# Designing a minibinder for a bacterial M23 family metallopeptidase

Target sequence: MRRRFCRCVLVCVLLTWADPRVVRASCGLNLPPRSTILNEFRRPPCPRCAGQRGIDYATSAGSELVSVARGRVSFAGQVAGTLYVVIDTGSVRVTHGGLQSISVETGEMVAVGQAVGTAGPVTYIGVRRGDWYVDPLACGVRRTRLVAEGDRDPHR

Starting binder: DYESPKEFLKELQVDYKIKLDVSLEEFEEIFRKLQEISDKKPERGGKYTPEELRRLLRDDFGIDLSEKSIEIFVKQFNLIIDARNQ

Backbone model:
Amino acid sequence: MRRRFCRCVLVCVLLTWADPRVVRASCGLNLPPRSTILNEFRRPPCPRCAGQRGIDYATSAGSELVSVARGRVSFAGQVAGTLYVVIDTGSVRVTHGGLQSISVETGEMVAVGQAVGTAGPVTYIGVRRGDWYVDPLACGVRRTRLVAEGDRDPHR
Amino acid sequence: DYESPKEFLKELQVDYKIKLDVSLEEFEEIFRKLQEISDKKPERGGKYTPEELRRLLRDDFGIDLSEKSIEIFVKQFNLIIDARNQ
């Protein structure tokens, strides 16, 4: 009685492929239905060239306008007869324009779907990442097949 | 095509927080005048220095901006001139 060499080497390899960088909602926004779009985003060909810097949506005037993003209100006020609310998410700044009234103040934290005022007949959503306008639809939460963002056209 | 006066005013006030106590009509006149002067001079492709713009805004329109605000305004307006010169 005596002998034993039992050599069972079971190599259990746990595959730990955690993607170390899942930046899911770098600019995830809860946008209005695409069926309400009046004017689509059209990137200006140069920084100060003409273009459509955001999306215009048909809205029911006087209806509640809600924030599409969570963040801090960095601007709330009138410019040239138009009311704007800007939400700073930490990664992008989201501009709501064409409000009929404003119900938030600069410095206030807002949640997605929180009322920020009432809508005019046409409302605007613009998105800036740094100094660049980006297509708000590229920030939609529905589903993000992230293509590599074009180079960050910060040149030049 | 180039950026409209209304869009430029919005960006100055909303994005750069430069307070301009002007109506849209007043700003449209300022914008037109700045472009008119730029079109008539060859220096720097018609671009302004901060001092040139500060003097013009103060003397012709009664607008006295801080040094920081003037530098931002000039930088952003000179980009409009660049776009037109393409």

Nothing here is tested in the lab; all structures and effects on binding are computed predictions.

## Helices 1 and 4 at the target's arginines

Is the L79K variant worse at binding the target than the incumbent, our best design so far? Prediction: yes, far worse. In the binder's helix 4, L79 rests against target R48. With lysine there, the complex cannot be modelled reliably. A positive charge beside an arginine is a plausible cause.

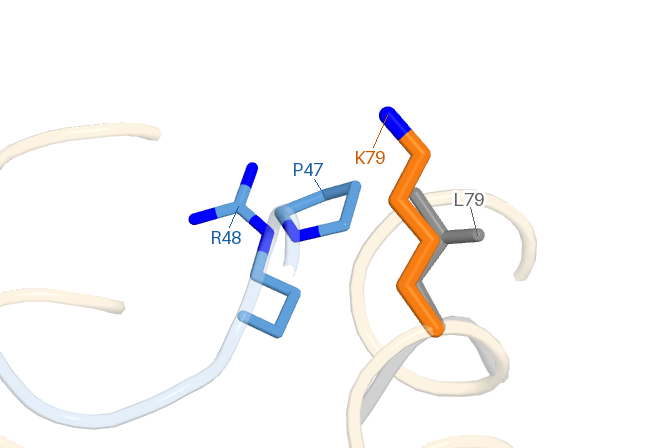
L79K overlaid on the earlier pose near target P47 and R48, with the old side chain gray, the new one orange and target residues blue. Dashes in these pictures mark polar contacts in a single prediction; some don't hold up in repeat predictions, and the text doesn't count them.

Is E11W harmful or helpful? Prediction: very harmful, apparently. From helix 1, binder E11 forms salt bridges with target R48 and R53 and hydrogen-bonds to target Y133. Tryptophan brings bulk and no negative charge, and no dependable pose emerges.

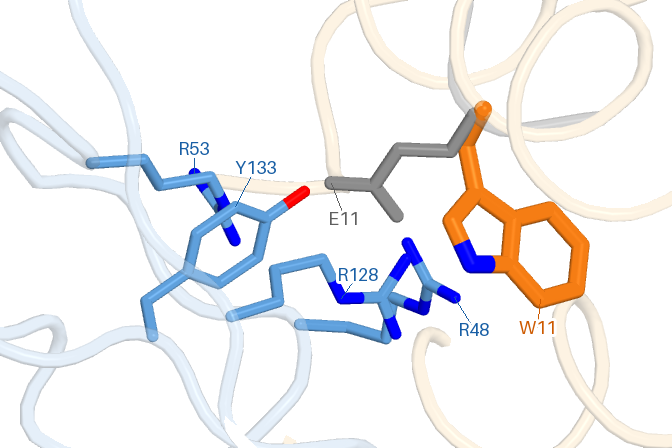
E11W overlaid on the earlier pose, with target R48, R53, R128 and Y133.

Is Q76S harmful or helpful to the complex with the target? Prediction: harmful. Binder Q76, in helix 4, hydrogen-bonds to target R48. Serine may be too short to reach, though the variant's pose is too uncertain to tell.

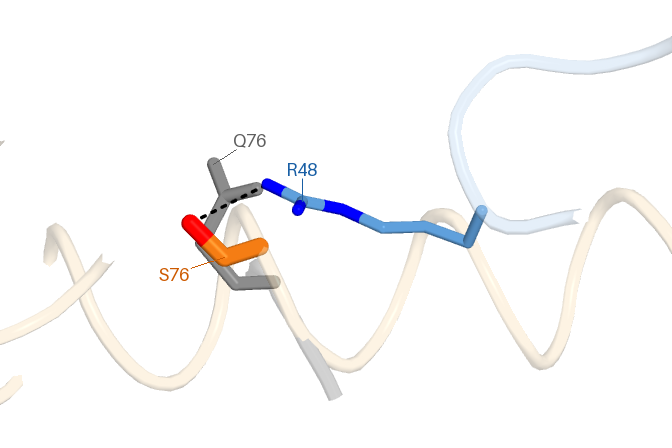
Q76S beside target R48.

Does the D1F+D15V variant bind worse than the incumbent? Prediction: yes, much worse. At the binder's N-terminus, D1 touches target A50, while D15 in helix 1 pairs with target R93 and R128. Both acids become hydrophobic and the pose is left uncertain, so we cannot apportion the blame.

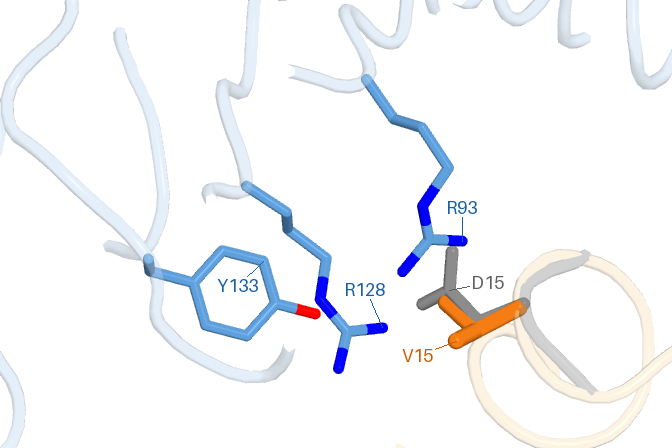
D15V overlaid on the earlier pose, with target R93, R128 and Y133.

Is D15Y harmful or helpful? Prediction: seemingly very harmful. Changing binder position 15 alone is enough to leave no trustworthy pose. Tyrosine can hydrogen-bond, but a large neutral ring is probably a poor substitute for a carboxylate between target R93 and R128.

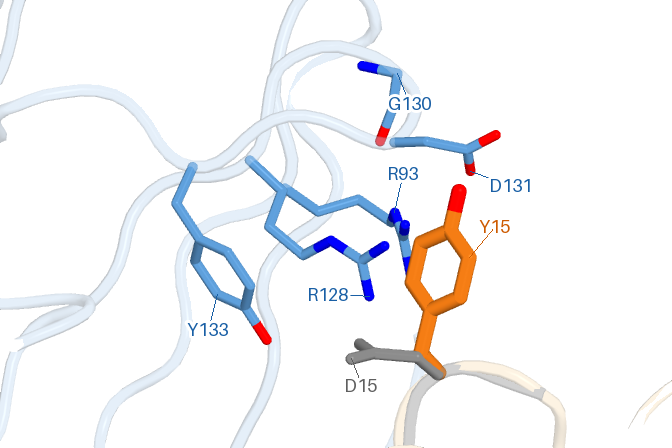
D15Y overlaid on the earlier pose, with target R93, R128, G130, D131 and Y133.

## The N-terminal loop and its neighbouring helices

Does E3I harm or help the complex? Prediction: it helps greatly. Binder E3, in the N-terminal loop, forms salt bridges with target R48 and R53. Isoleucine gives these up but still packs against both residues and keeps the backbone hydrogen bond to R48. Elsewhere, binder L9 meets target V79 and binder K10 hydrogen-bonds to target Y124, while binder L24 eases off target A80. Arginine has a hydrocarbon stem as well as a charged tip, so fit may count for more than charge here. This variant becomes the incumbent.

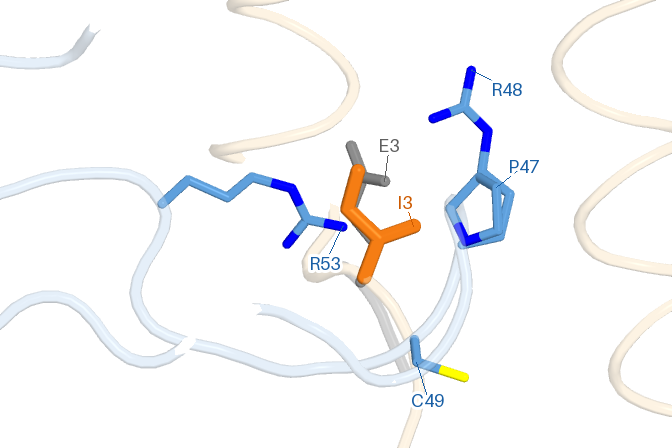
E3I with target P47, R48, C49 and R53.

Is the I3L variant a worse binder than the incumbent? Prediction: yes, by a wide margin. Leucine retains the backbone bond and packing with target R48 but loses touch with target R53. The contact of binder F8 with R48 also goes, as does binder E11's salt bridge to R53. Since leucine and isoleucine are isomers, the position of the branch seems to matter.

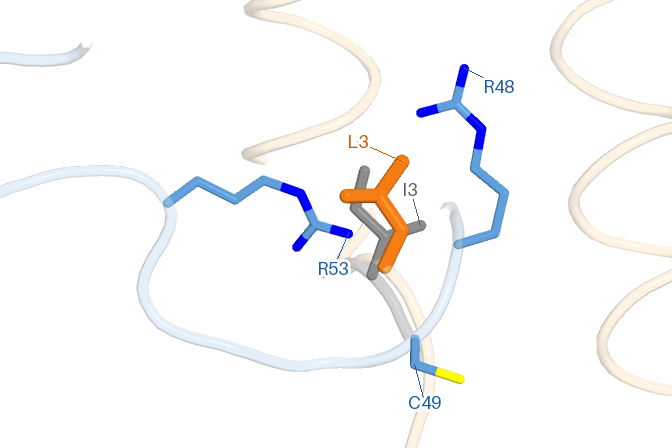
I3L with target R48, C49 and R53.

Is E11N harmful or helpful? Prediction: strongly harmful, it appears. Asparagine is shorter than glutamate and neutral, so it cannot reproduce the salt bridges to target R48 and R53. As with tryptophan, no reliable pose is found, which suggests that this binder position needs its acid.

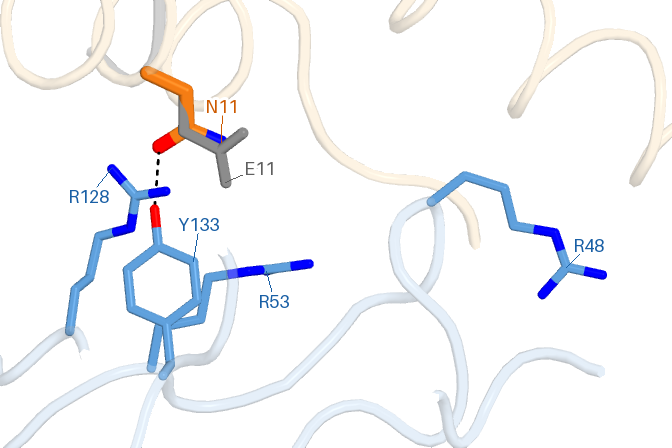
E11N with target R48, R53, R128 and Y133.

Is L9W+L79I harmful or helpful to the complex? Prediction: very harmful. In the incumbent, L9 of helix 1 lies against target V79, and binder L79 is next to target R48. Both replacements are hydrophobic, yet the pose becomes uncertain. Tryptophan's bulk or isoleucine's branching within a helix could be responsible; this variant cannot separate them.

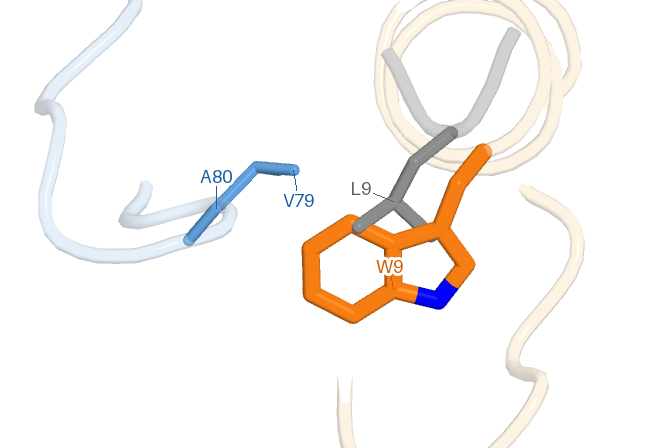
L9W with target V79 and A80.

Does the I3F variant bind the target worse than the incumbent? Prediction: yes, far worse. The ring still touches target R48 and R53, but the backbone hydrogen bond to R48 disappears. As with leucine, binder F8 loses R48 and binder E11 loses its salt bridge to R53. Closer packing of binder L24 on target A80 and binder A83 on R48 does not compensate. Hydrophobicity alone is apparently insufficient at position 3.

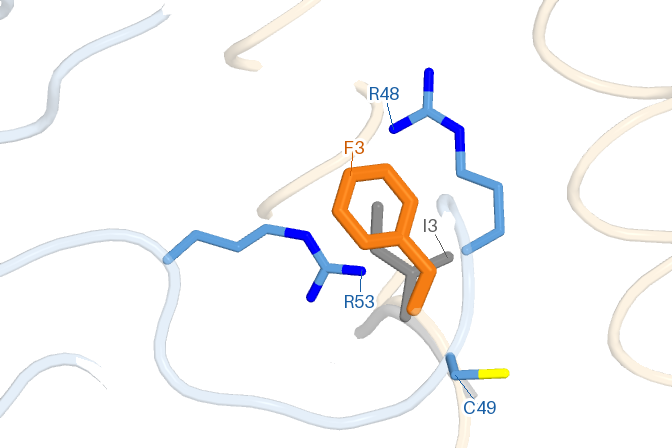
I3F with target R48, C49 and R53.

Is D15S harmful or helpful? Prediction: very harmful, by all appearances. Serine manages a hydrogen bond to target R128 in place of the salt bridges to R93 and R128. Binder L24 gains contact with target A80, but the binder's L9, K10 and E11 lose, respectively, packing on V79, the bond to Y124 and the salt bridge to R48. With small, branched and aromatic replacements all faring badly, charge looks like the missing ingredient.

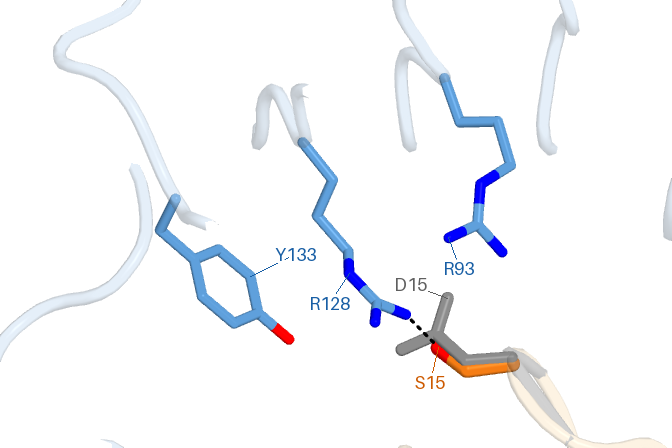
D15S with target R93, R128 and Y133.

## Along the target's strands and arginine-bearing loop

Does K17E+L24K harm or help the complex? Prediction: it harms it. In the loop after helix 1, binder K17 hydrogen-bonds to the backbone of target S74 and lies against target F75. Glutamate trades these for a salt bridge with target R93, which binder D15 loses. In helix 2, K24 presses on target A80, which leucine only grazed.

Binder K6 and V14 gain packing on target A80 and V79, respectively, and D15 gains a backbone-mediated hydrogen bond to target R128, but binder F8 and Q76 both lose target R48. The new salt bridge may merely displace an old one, though neither replacement is tested alone.

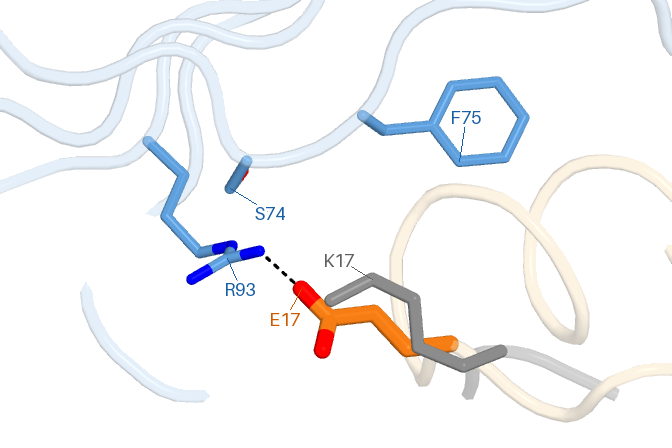
K17E with target S74, F75 and R93.

Is the E7D+A83V variant worse at binding than the incumbent? Prediction: no, it is better. In helix 1 of the incumbent, E7 touches target R53 without a salt bridge; the shorter aspartate forms one. In helix 4, A83 hardly reaches target R48, whereas valine packs against R48 and C49. Binder D15 loses some packing on target R128. Better charge placement, better filling or both could explain the gain, and we carry both replacements forward.

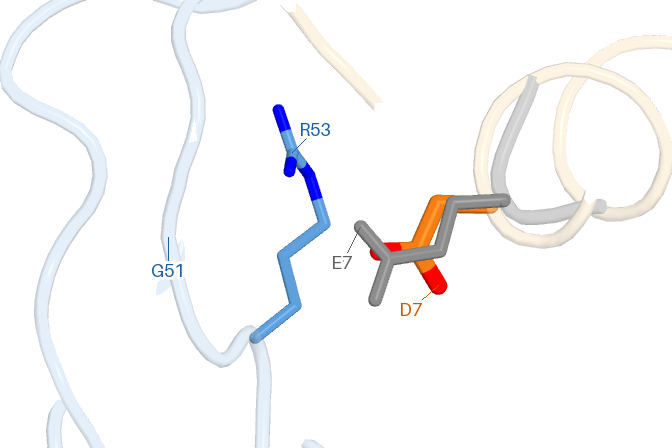
E7D with target G51 and R53.

Is L79N harmful or helpful? Prediction: severely harmful, apparently. Binder L79 only brushes target R48 in this incumbent, and asparagine does the same, so the contacts do not explain the drop. Perhaps a nonpolar, helix-favoring residue is needed to support helix 4.

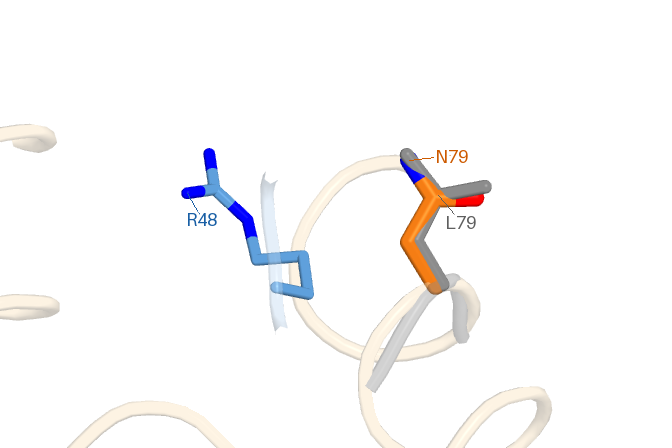
L79N beside target R48.

Is K10F harmful or helpful to the complex with the target? Prediction: helpful. Binder K10, in helix 1, leans on target Y84. Phenylalanine keeps that contact and adds T95 on another target strand, while binder Q13 gains a hydrogen bond to the backbone of target Q78. A flat ring likely covers this uncharged patch better than a flexible, charged chain. The variant takes over as incumbent.

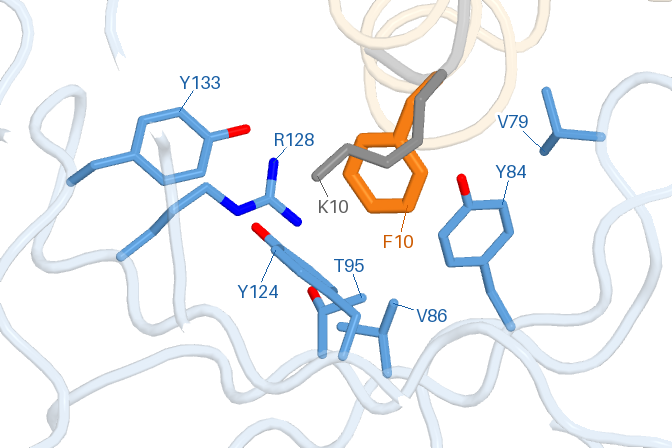
K10F with target V79, Y84, V86, T95, Y124, R128 and Y133.

Does the K6Q+L79M variant bind worse than the incumbent? Prediction: no, it is about equivalent. In helix 1, K6 skims target T82 and Y84, and glutamine makes a hydrogen bond to Y84. Methionine at binder position 79 packs more fully against target R48 than leucine does. Extra contacts need not mean an improvement, and the incumbent stays.

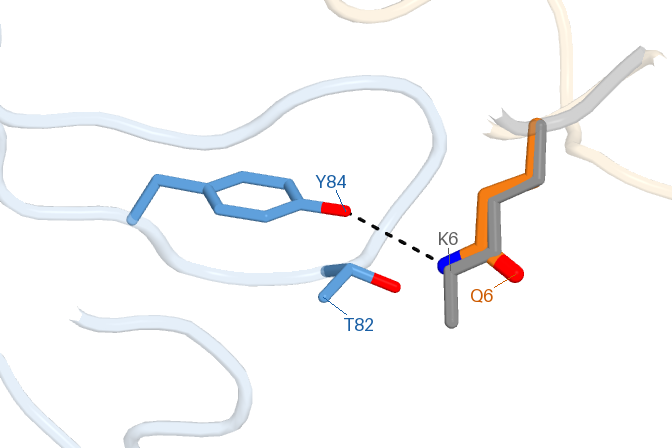
K6Q with target T82 and Y84.

## What this target wants from a binder

The best design overall carries E3I+E7D+K10F+A83V. It is predicted to bind far better than the starting design, with a confidently modelled interface.

Final binder: DYISPKDFLFELQVDYKIKLDVSLEEFEEIFRKLQEISDKKPERGGKYTPEELRRLLRDDFGIDLSEKSIEIFVKQFNLIIDVRNQ

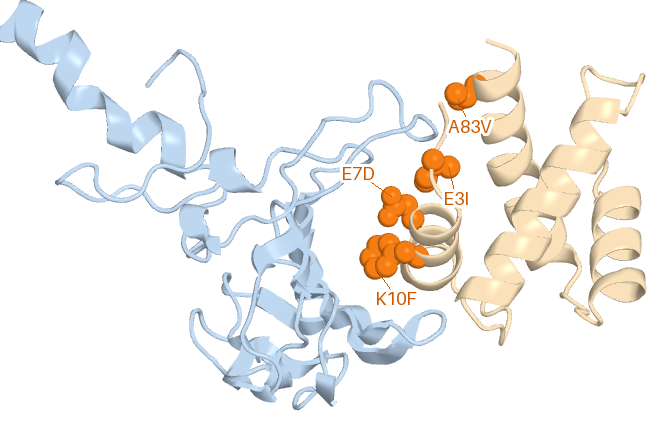
The whole final complex, with the target pale blue, the binder pale orange and side chains that differ from the start as orange spheres.

The predictions favor well-placed acids on helix 1: E11 for target R48 and R53, and D15 for target R93 and R128. Every neutral replacement tried at these positions fares badly. D7 adds a salt bridge to R53, although its benefit is seen only together with V83.

They also favor enclosing target R48 with the binder's nonpolar I3, F8, I80 and V83, plus a hydrogen bond from Q76. Position 3 does best with isoleucine, which combines packing on R48 and R53 with a backbone bond to R48. Against the target's strands, the preference is for an aromatic ring at binder position 10, over Y84 and T95, with binder L9 and V14 covering target V79 and F75.

On the same predicted evidence, avoid removing the charge at binder positions 11 and 15, swapping I3 for leucine or phenylalanine, or shortening Q76 to serine. Avoid lysine and asparagine at binder position 79 as well, where leucine is favored and methionine appears tolerated, at least alongside K6Q.